Interviewer: The target is the putative restriction-modification system control element Bcll.

Its sequence: MDVIKVFGTNLRRYRTEKGLSQEKFAEICGLHRTYISDIECFQRNISLENVQKIADALEIKSYMLLQESEEIK

The starting antibody Fv: VH: EVQLVESGGGLVQPGRSLRLSCAASGFTFDDFSMHWARQVPGKGLEWVSGILRNQTYTEYADSVKGRFAMSRDNAKNSLYLEMNSLRTEDTALYYCAKRQSPFLPGDPENKDVWGQGTTVTVSS VL: DIQMTQSPSSLSASVGDRVTITCRASQSSRLGYSWYQQKPGKAPKLLINSATILQSGVPPWFSGSGSGTDFTLTISSLQPEDFATYYCQQSIFLSMTFGQGTKVEIK

A model of the two together, with the target as the first chain:
């Protein structure tokens, strides 16, 4: 399991399900768009503080961003 | 038991200000985004504003943007709506609401809850 | 700015009738689509979340369907307690936009 990939995949899924662009989502979180883009492209480690900011903006529990999705069929 | 209790409504003249409060109990208030909505008697529902659980972001309906300011105090389980430059079309029953999230199906506190409302009348 | 067009604005029906209420959003969204019921003097009650998910305690003759910008509430067999006003609602992030309502009256 690659937690960087799991996190980035979950972030993209939740963000798009809320209908938010990377730019708008970064604004809501108080983060830069390139930070969000890097996470979704699996190119950045993330602090626990920023995990909380992301979960707050998505209205989810923080652990859900690290939760493995069901396997692709 | 989950409760939302609005207060602070009343009769005010156009151009004046009023502050609404909503007291929350029976759930973990700071886990949820909160909302204000309103309804003119005999008319439909209108969303007014919403605020994230961490207090850092608010959104407003176009009809109130720039005039209303929403806030929350998570330590006091309280939600507020500061209404400035009031107009006659702001006359309504104002509801405090907690919206159910589709992302939290396993959370027993993830329920749609509305208060009973507080009436605001704006007239000369 | 989301706009919601709900149809019809009112209807008359008899107990046992199948009732269909439709809603069209001005923007495409599969996210946060809900149906509410409201009776006079009462706060709105959520019936359906995420377009199709029936809430606990809501009778099984309610159902929701739809995709894109078009959504439908169906009451398969109208009961006396179902005469009320119904609202569709769409959420985009924090915003909650309501349709204008459909009043379901006794024929």
């Amino acid at each position: 399991m690659d937690v960087i990939k799991v996190f980035g995949t979950n972030l993209r899924r939740y963000r798009t399900e809320k209908g938010l662009s990377q730019e708008k989502f970064a604004e809501i979180c108080g983060l830069h768009r390139t930070y969000i883009s890097d996470i979704e492209c699996f190119q950045r480690n993330i602090s626990l503080e920023n995990v909380q900011k992301i979960a707050d903006a998505l209205e989810i529990k923080s652990y859900m961003l690290l939760q493995e999705s069901e396997e692709i069929k | 038991e989950v409760q939302l209790v609005e207060s602070g409504g009343g009769l005010v003249q156009p151009g004046r200000s009023l502050r609404l409060s909503c007291a929350a109990s029976g759930f973990t208030f700071d886990d949820f985004s909160m909302h204000w909505a309103r309804q003119v008697p005999g008319k439909g529902l209108e969303w007014v504003s919403g605020i994230l659980r961490n207090q850092t972001y608010t959104e407003y309906a176009d009809s109130v943007k720039g005039r209303f300011a929403m806030s929350r105090d998570n330590a006091k389980n309280s939600l507020y709506l500061e209404m400035n430059s009031l107009r006659t079309e702001d006359t309504a029953l104002y509801y405090c609401a907690k919206r159910q999230s589709p992302f939290l199906p396993g959370d027993p506190e993830n329920k749609d809850v509305w208060g009973q409302g507080t009436t605001v009348t704006v007239s000369s | 700015d989301i706009q919601m067009t709900q149809s019809p604005s009112s209807l008359s029906a008899s107990v046992g009738d199948r009732v269909t209420i439709t809603c069209r959003a001005s923007q495409s969204s599969r996210l946060g689509y809900s149906w509410y019921q409201q009776k006079p003097g009462k706060a709105p009650k959520l019936l359906i979340n995420s377009a199709t998910i029936l809430q606990s305690g809501v009778p099984p003759w309610f159902s929701g369907s739809g995709s894109g910008t078009d959504f439908t509430l169906t009451i398969s067999s109208l009961q006396p307690e179902d005469f009320a006003t119904y609202y569709c609602q769409q959420s985009i992030f924090l915003s909650m936009t309501f349709g204008q309502g459909t009043k379901v009256e006794i024929k």

Designer: Nothing here has been made or tested, so every structure and binding effect is a prediction.

Interviewer: Numbering each chain sequentially, can you tell me whether heavy R53W improves or worsens predicted binding?

Designer: Worsens it. Heavy Arg53, in CDR-H2, forms a salt bridge with target Asp56 and hydrogen bonds to the backbone of target Ala55 and Ile60. Tryptophan hydrogen bonds to Asp56 and lies against target Glu59 and Ile60, but gives up the charge pairing and the backbone bonds. Heavy Asp107 also loses its salt bridge to target Lys61, which heavy Asp31 picks up. This acidic patch seems to prefer arginine, which stays.

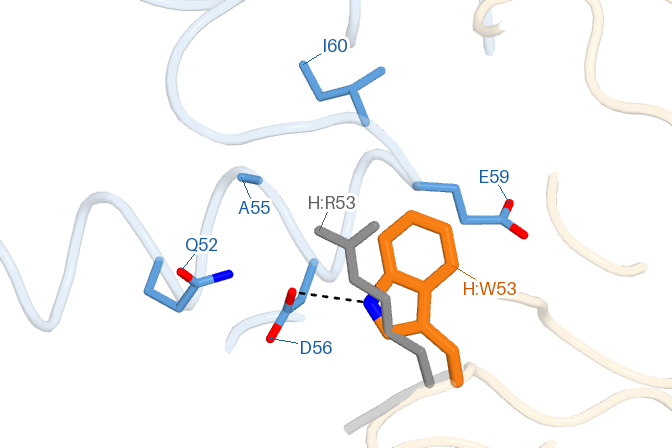
Heavy R53W beside target Ala55, Asp56 and Ile60, with the old side chain gray, the new one orange and target residues blue. Here and below, any dashes link polar atoms that lie close in one sampled model; the description keeps to bonds found in a majority of the models.

Interviewer: Would light L31V be expected to help or hurt the interaction?

Designer: Neither, really. Light Leu31, in CDR-L1, rests against target Glu17 and Lys18, while the shorter valine only grazes Glu17. That contact apparently contributes little, and the baseline is unchanged.

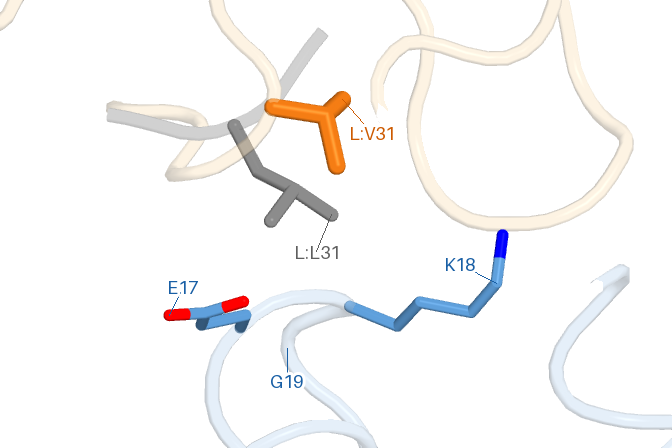
Light L31V near target Glu17 and Lys18.

Interviewer: Would heavy S33Q with heavy L104A be a stronger or a weaker candidate?

Designer: Much weaker, by prediction. In the baseline, heavy Ser33 in CDR-H1 hydrogen bonds to target Glu59, and heavy Leu104 in CDR-H3 sits against target Ile60 and Lys61. The mutant has no reliable binding pose. Glutamine may crowd the serine's spot, or alanine may remove needed hydrophobic surface, but I can't separate the two. Neither is kept.

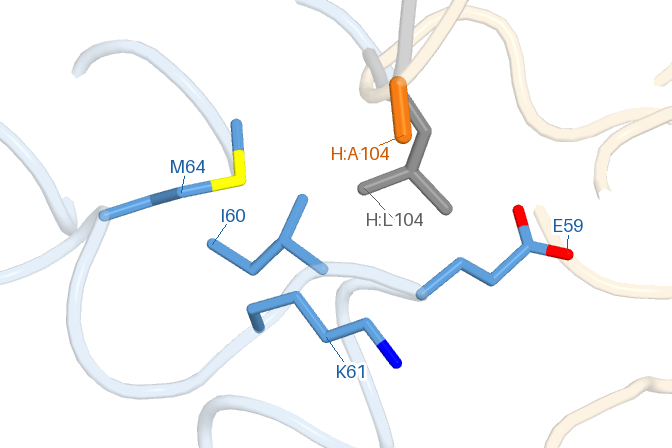
Heavy L104A with target Ile60 and Lys61.

Interviewer: What is the expected affinity change for heavy Y57M?

Designer: A large decrease. Heavy Tyr57, in CDR-H2, packs against target Ile28 and hydrogen bonds to target Lys24. Methionine keeps only the Ile28 contact. Elsewhere, heavy Leu52 shifts from target Ala57 to Glu59, and heavy Arg99 loses its salt bridge to that glutamate. I infer that a flexible chain supports this part of the interface less well than a broad, rigid ring. Tyrosine stays.

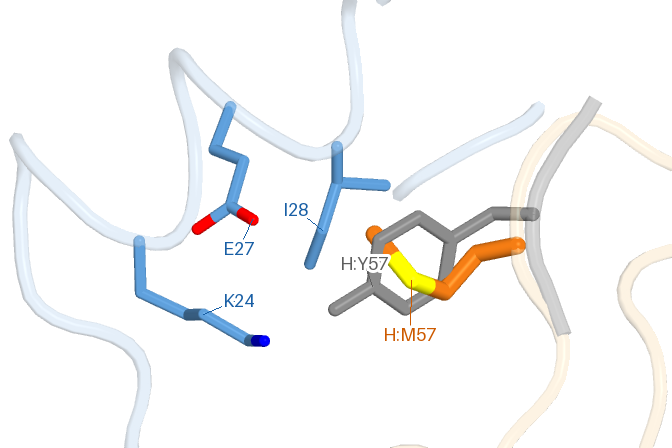
Heavy Y57M beside target Lys24, Glu27 and Ile28.

Interviewer: If we swap in light L31I, does the modelled binder hold on any differently?

Designer: Not really. Isoleucine keeps the leucine's contact with target Glu17 and drops the one with Lys18. As with valine, a branch nearer the backbone seems tolerated but brings no benefit, so the baseline stands.

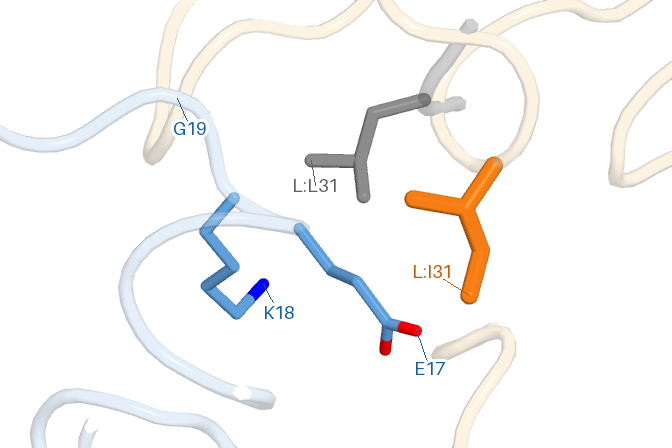
Light L31I near target Glu17 and Lys18.

Interviewer: Does light R30Q improve or worsen predicted binding?

Designer: Neither; it looks neutral. Light Arg30, in CDR-L1, leans on target Glu17, and glutamine makes no lasting contact. Despite the opposite charges, the arginine has no salt bridge there to lose, which may be why the mutation costs so little. It isn't adopted.

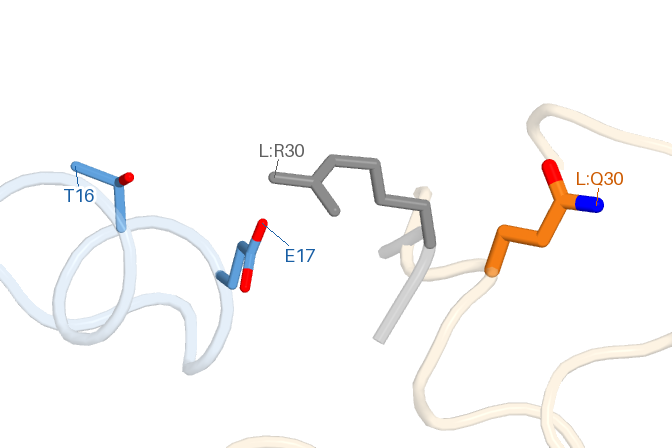
Light R30Q near target Thr16 and Glu17.

Interviewer: Would light L31I together with light F93W help or hurt?

Designer: Hurt, the prediction says. Light Ile31 again touches only target Glu17. Light Phe93, in CDR-L3, packs against target Leu20 and Ile28. Tryptophan keeps those, adds packing and a backbone hydrogen bond with target Lys18, and bonds to the backbone of target Ala57. Since L31I alone is neutral, suspicion falls on tryptophan, though its richer contacts don't explain the loss. Its bulk may fit awkwardly. Both mutations are dropped.

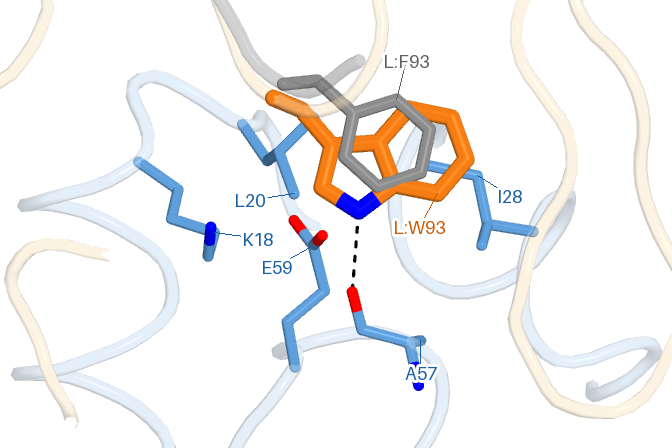
Light F93W among target Lys18, Leu20, Ile28 and Ala57.

Interviewer: Would heavy Y57M with light L31Y make a stronger or a weaker candidate?

Designer: Far weaker, as modelled. Heavy Met57 again keeps target Ile28 without the bond to Lys24, and the salt bridge from heavy Arg99 to target Glu59 again disappears. Light Tyr31 touches target Glu17 but not Lys18. Y57M alone already produces a large drop, so all I can say of the new tyrosine is that it offers no rescue. The baseline remains.

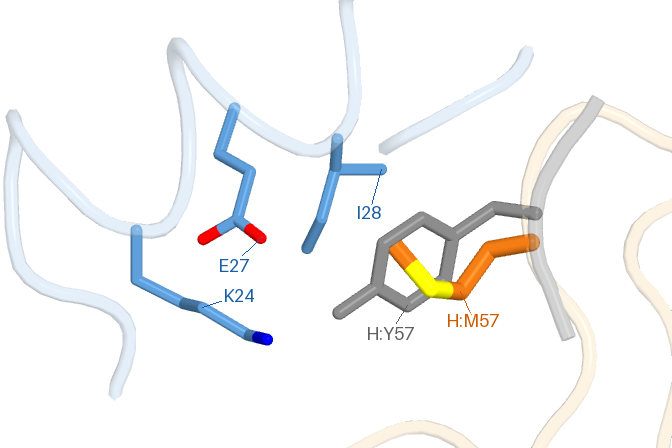
Heavy Y57M with target Lys24, Glu27 and Ile28.

Interviewer: What affinity change is expected for heavy R53W with light F93H?

Designer: None to speak of. Heavy Trp53 again gives up the salt bridge to target Asp56 and the backbone bonds. Light His93 preserves the packing against target Leu20 and Ile28 and adds a hydrogen bond to the backbone of target Ala57. Separately, heavy Glu59 gains a salt bridge with target Lys24. Because R53W alone is worse, histidine may be offsetting it. The pair isn't carried forward.

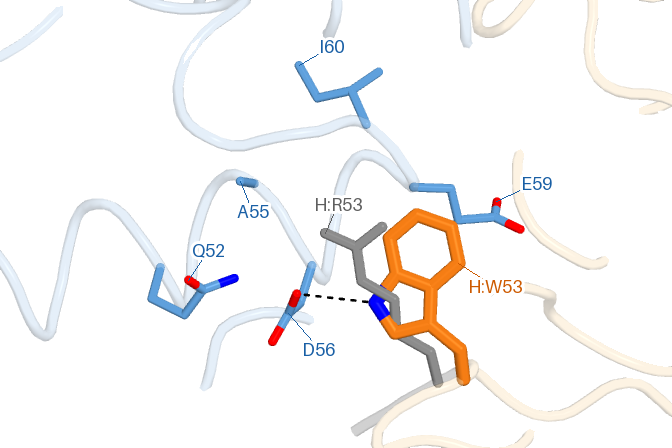
Heavy R53W with target Asp56, Glu59 and Ile60.

Interviewer: With light L94M swapped in, does the predicted hold change?

Designer: No, it's about the same. Light Leu94, in CDR-L3, just brushes target Glu59, and methionine finds no consistent partner. Light Phe93 gains contact with target Lys18, while heavy Arg99 loses its salt bridge to target Glu59. So that bridge can apparently go without an overall penalty. The baseline keeps its leucine.

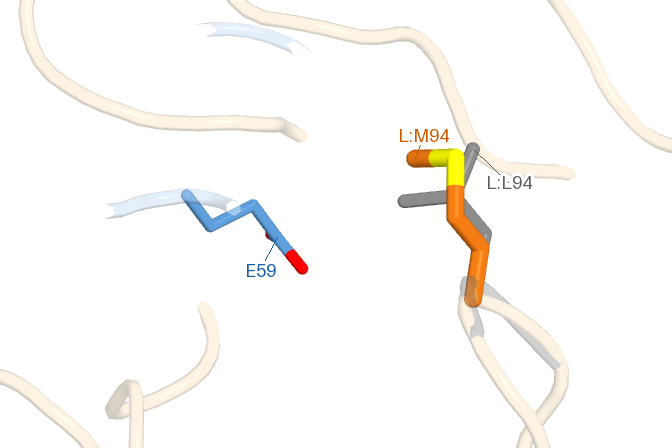
Light L94M near target Glu59.

Interviewer: Can you tell me whether heavy R53S improves or worsens binding?

Designer: It is predicted to worsen it. Serine hardly reaches target Asp56, and both the salt bridge and the bonds to the backbone of target Ala55 and Ile60 vanish. Heavy Leu104 also slips off Ile60. A new salt bridge between heavy Asp31 and target Lys61 doesn't make up the difference. Polarity without length or charge seems insufficient, so arginine remains.

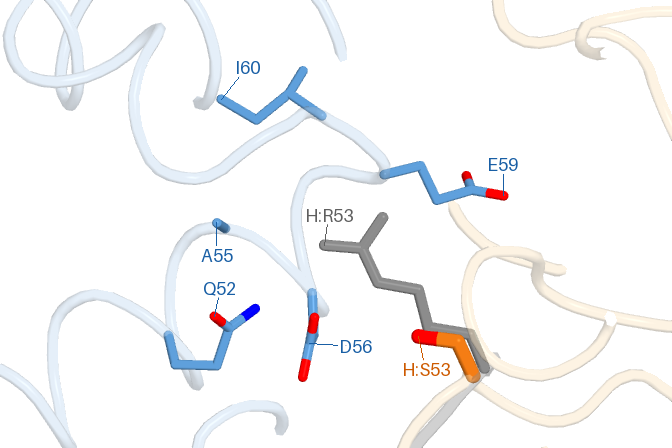
Heavy R53S beside target Ala55, Asp56 and Ile60.

Interviewer: Would light F93H on its own help or hurt?

Designer: Help, by prediction, and it becomes the new baseline. Histidine retains the phenylalanine's packing against target Leu20 and Ile28, adds target Lys18, and hydrogen bonds to the backbone of target Ala57. The site seems to suit a compact ring that can both pack and make a polar bond. Tryptophan reaches the same partners in a design that fares worse, so size may be the distinction.

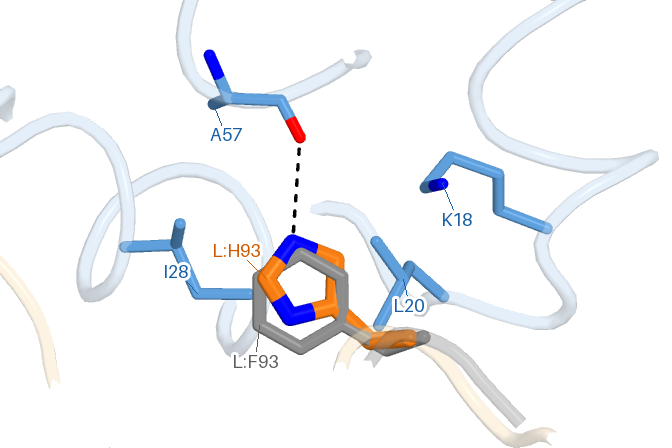
Light F93H among target Lys18, Leu20, Ile28 and Ala57.

Interviewer: Would adding heavy Y57K and light L31N give a stronger or a weaker candidate?

Designer: A much weaker one, the prediction suggests. Heavy Lys57 still touches target Ile28 but loses the bond to Lys24, near which a positive charge may be unwelcome. Light Asn31 scarcely meets target Glu17, where leucine packs. Light His93 also loses its contacts with target Leu20 and Ala57. The methionine result makes me suspect the missing ring, but neither mutation is isolated. The baseline stays with F93H alone.

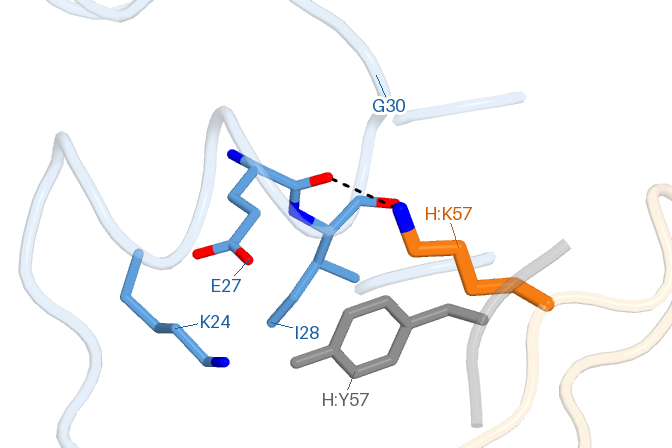
Heavy Y57K beside target Lys24, Glu27 and Ile28.

Interviewer: What is the expected affinity change for heavy Y57W with light G32L?

Designer: An increase, and both join the baseline. Heavy Trp57 gives up the hydrogen bond to target Lys24 but spreads across target Glu27 as well as Ile28. In CDR-L1, light Gly32 has no stable contact, whereas leucine packs against target Lys18, presumably along its hydrocarbon stem. Either mutation, or both, could supply the gain. Evidently a design can do well without the Lys24 bond, which suggests the ring is what methionine and lysine lack.

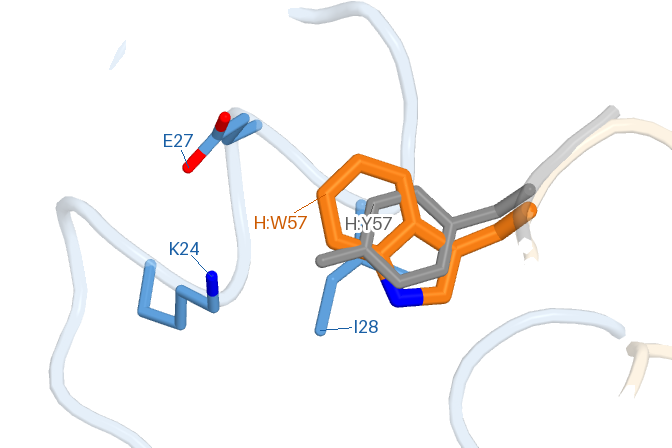
Heavy Y57W with target Lys24, Glu27 and Ile28.

Interviewer: If we swap in heavy R53G, does the binder hold on any differently?

Designer: Yes, it is predicted to lose much of its hold. Glycine has no side chain, so the salt bridge and packing with target Asp56 go, along with the backbone bonds to target Ala55 and Ile60. It may also loosen the loop. As with tryptophan and serine, the arginine is retained.

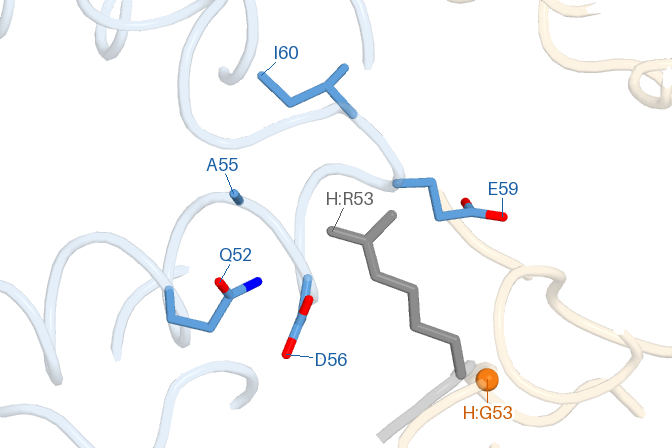
Heavy R53G near target Ala55, Asp56 and Ile60.

Interviewer: Does heavy W57Y with heavy R99G improve or worsen predicted binding?

Designer: Worsens it greatly, leaving no trustworthy pose. In the baseline, heavy Trp57 covers target Glu27 and Ile28, and heavy Arg99, in CDR-H3, pairs with target Glu59. Tyrosine is compatible with earlier designs, so I suspect the glycine, though it isn't isolated. Since the bridge can be lost harmlessly in the L94M design, arginine may also help shape the loop. Neither mutation is kept.

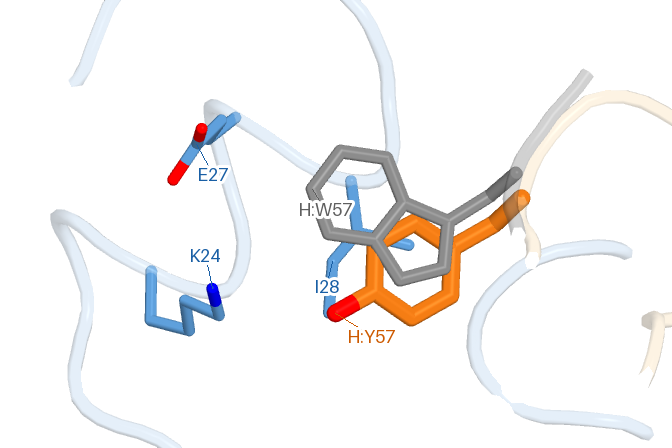
Heavy W57Y, laid onto the earlier design's pose, with target Lys24, Glu27 and Ile28.

Interviewer: Which design comes out best overall?

Designer: The one carrying light F93H, light G32L and heavy Y57W. It is predicted to bind better than the start, with moderate confidence in the interface.

Its sequence: VH: EVQLVESGGGLVQPGRSLRLSCAASGFTFDDFSMHWARQVPGKGLEWVSGILRNQTWTEYADSVKGRFAMSRDNAKNSLYLEMNSLRTEDTALYYCAKRQSPFLPGDPENKDVWGQGTTVTVSS VL: DIQMTQSPSSLSASVGDRVTITCRASQSSRLLYSWYQQKPGKAPKLLINSATILQSGVPPWFSGSGSGTDFTLTISSLQPEDFATYYCQQSIHLSMTFGQGTKVEIK

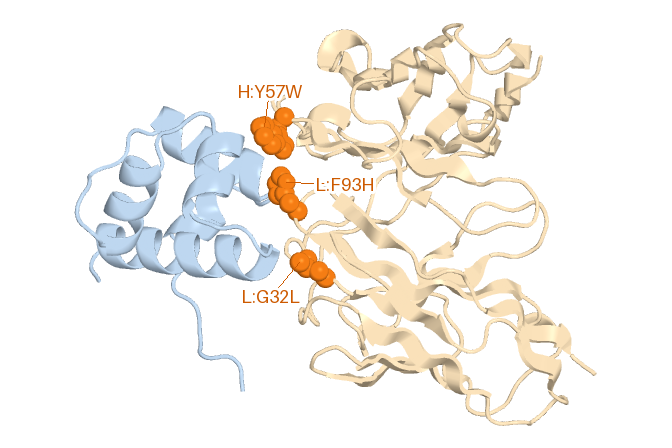
The whole final complex, with the target pale blue, the binder pale orange and side chains that differ from the start as orange spheres.

Interviewer: What does this target want from a binder?

Designer: The predictions favor arginine at heavy 53, long and charged enough to engage target Asp56 and the nearby backbone. They favor an aromatic ring at heavy 57 over target Ile28, and histidine at light 93 to combine packing around target Leu20 with a bond to the backbone of Ala57. Tryptophan at heavy 57 and leucine at light 32, against target Lys18, are supported as a pair.

Heavy Ser33 and Arg99 at target Glu59, and heavy Leu104 at target Ile60 and Lys61, look worth preserving, though the evidence comes from double mutations. Heavy Asn54, Phe103 and Asp107 also contact the target but are never varied. Light 30, 31 and 94 tolerate modest changes without gain.

The predictions argue against replacing heavy Arg53, putting a flexible chain at heavy 57 and, less certainly, enlarging light 93 to tryptophan. Extra contacts alone don't guarantee better predicted binding.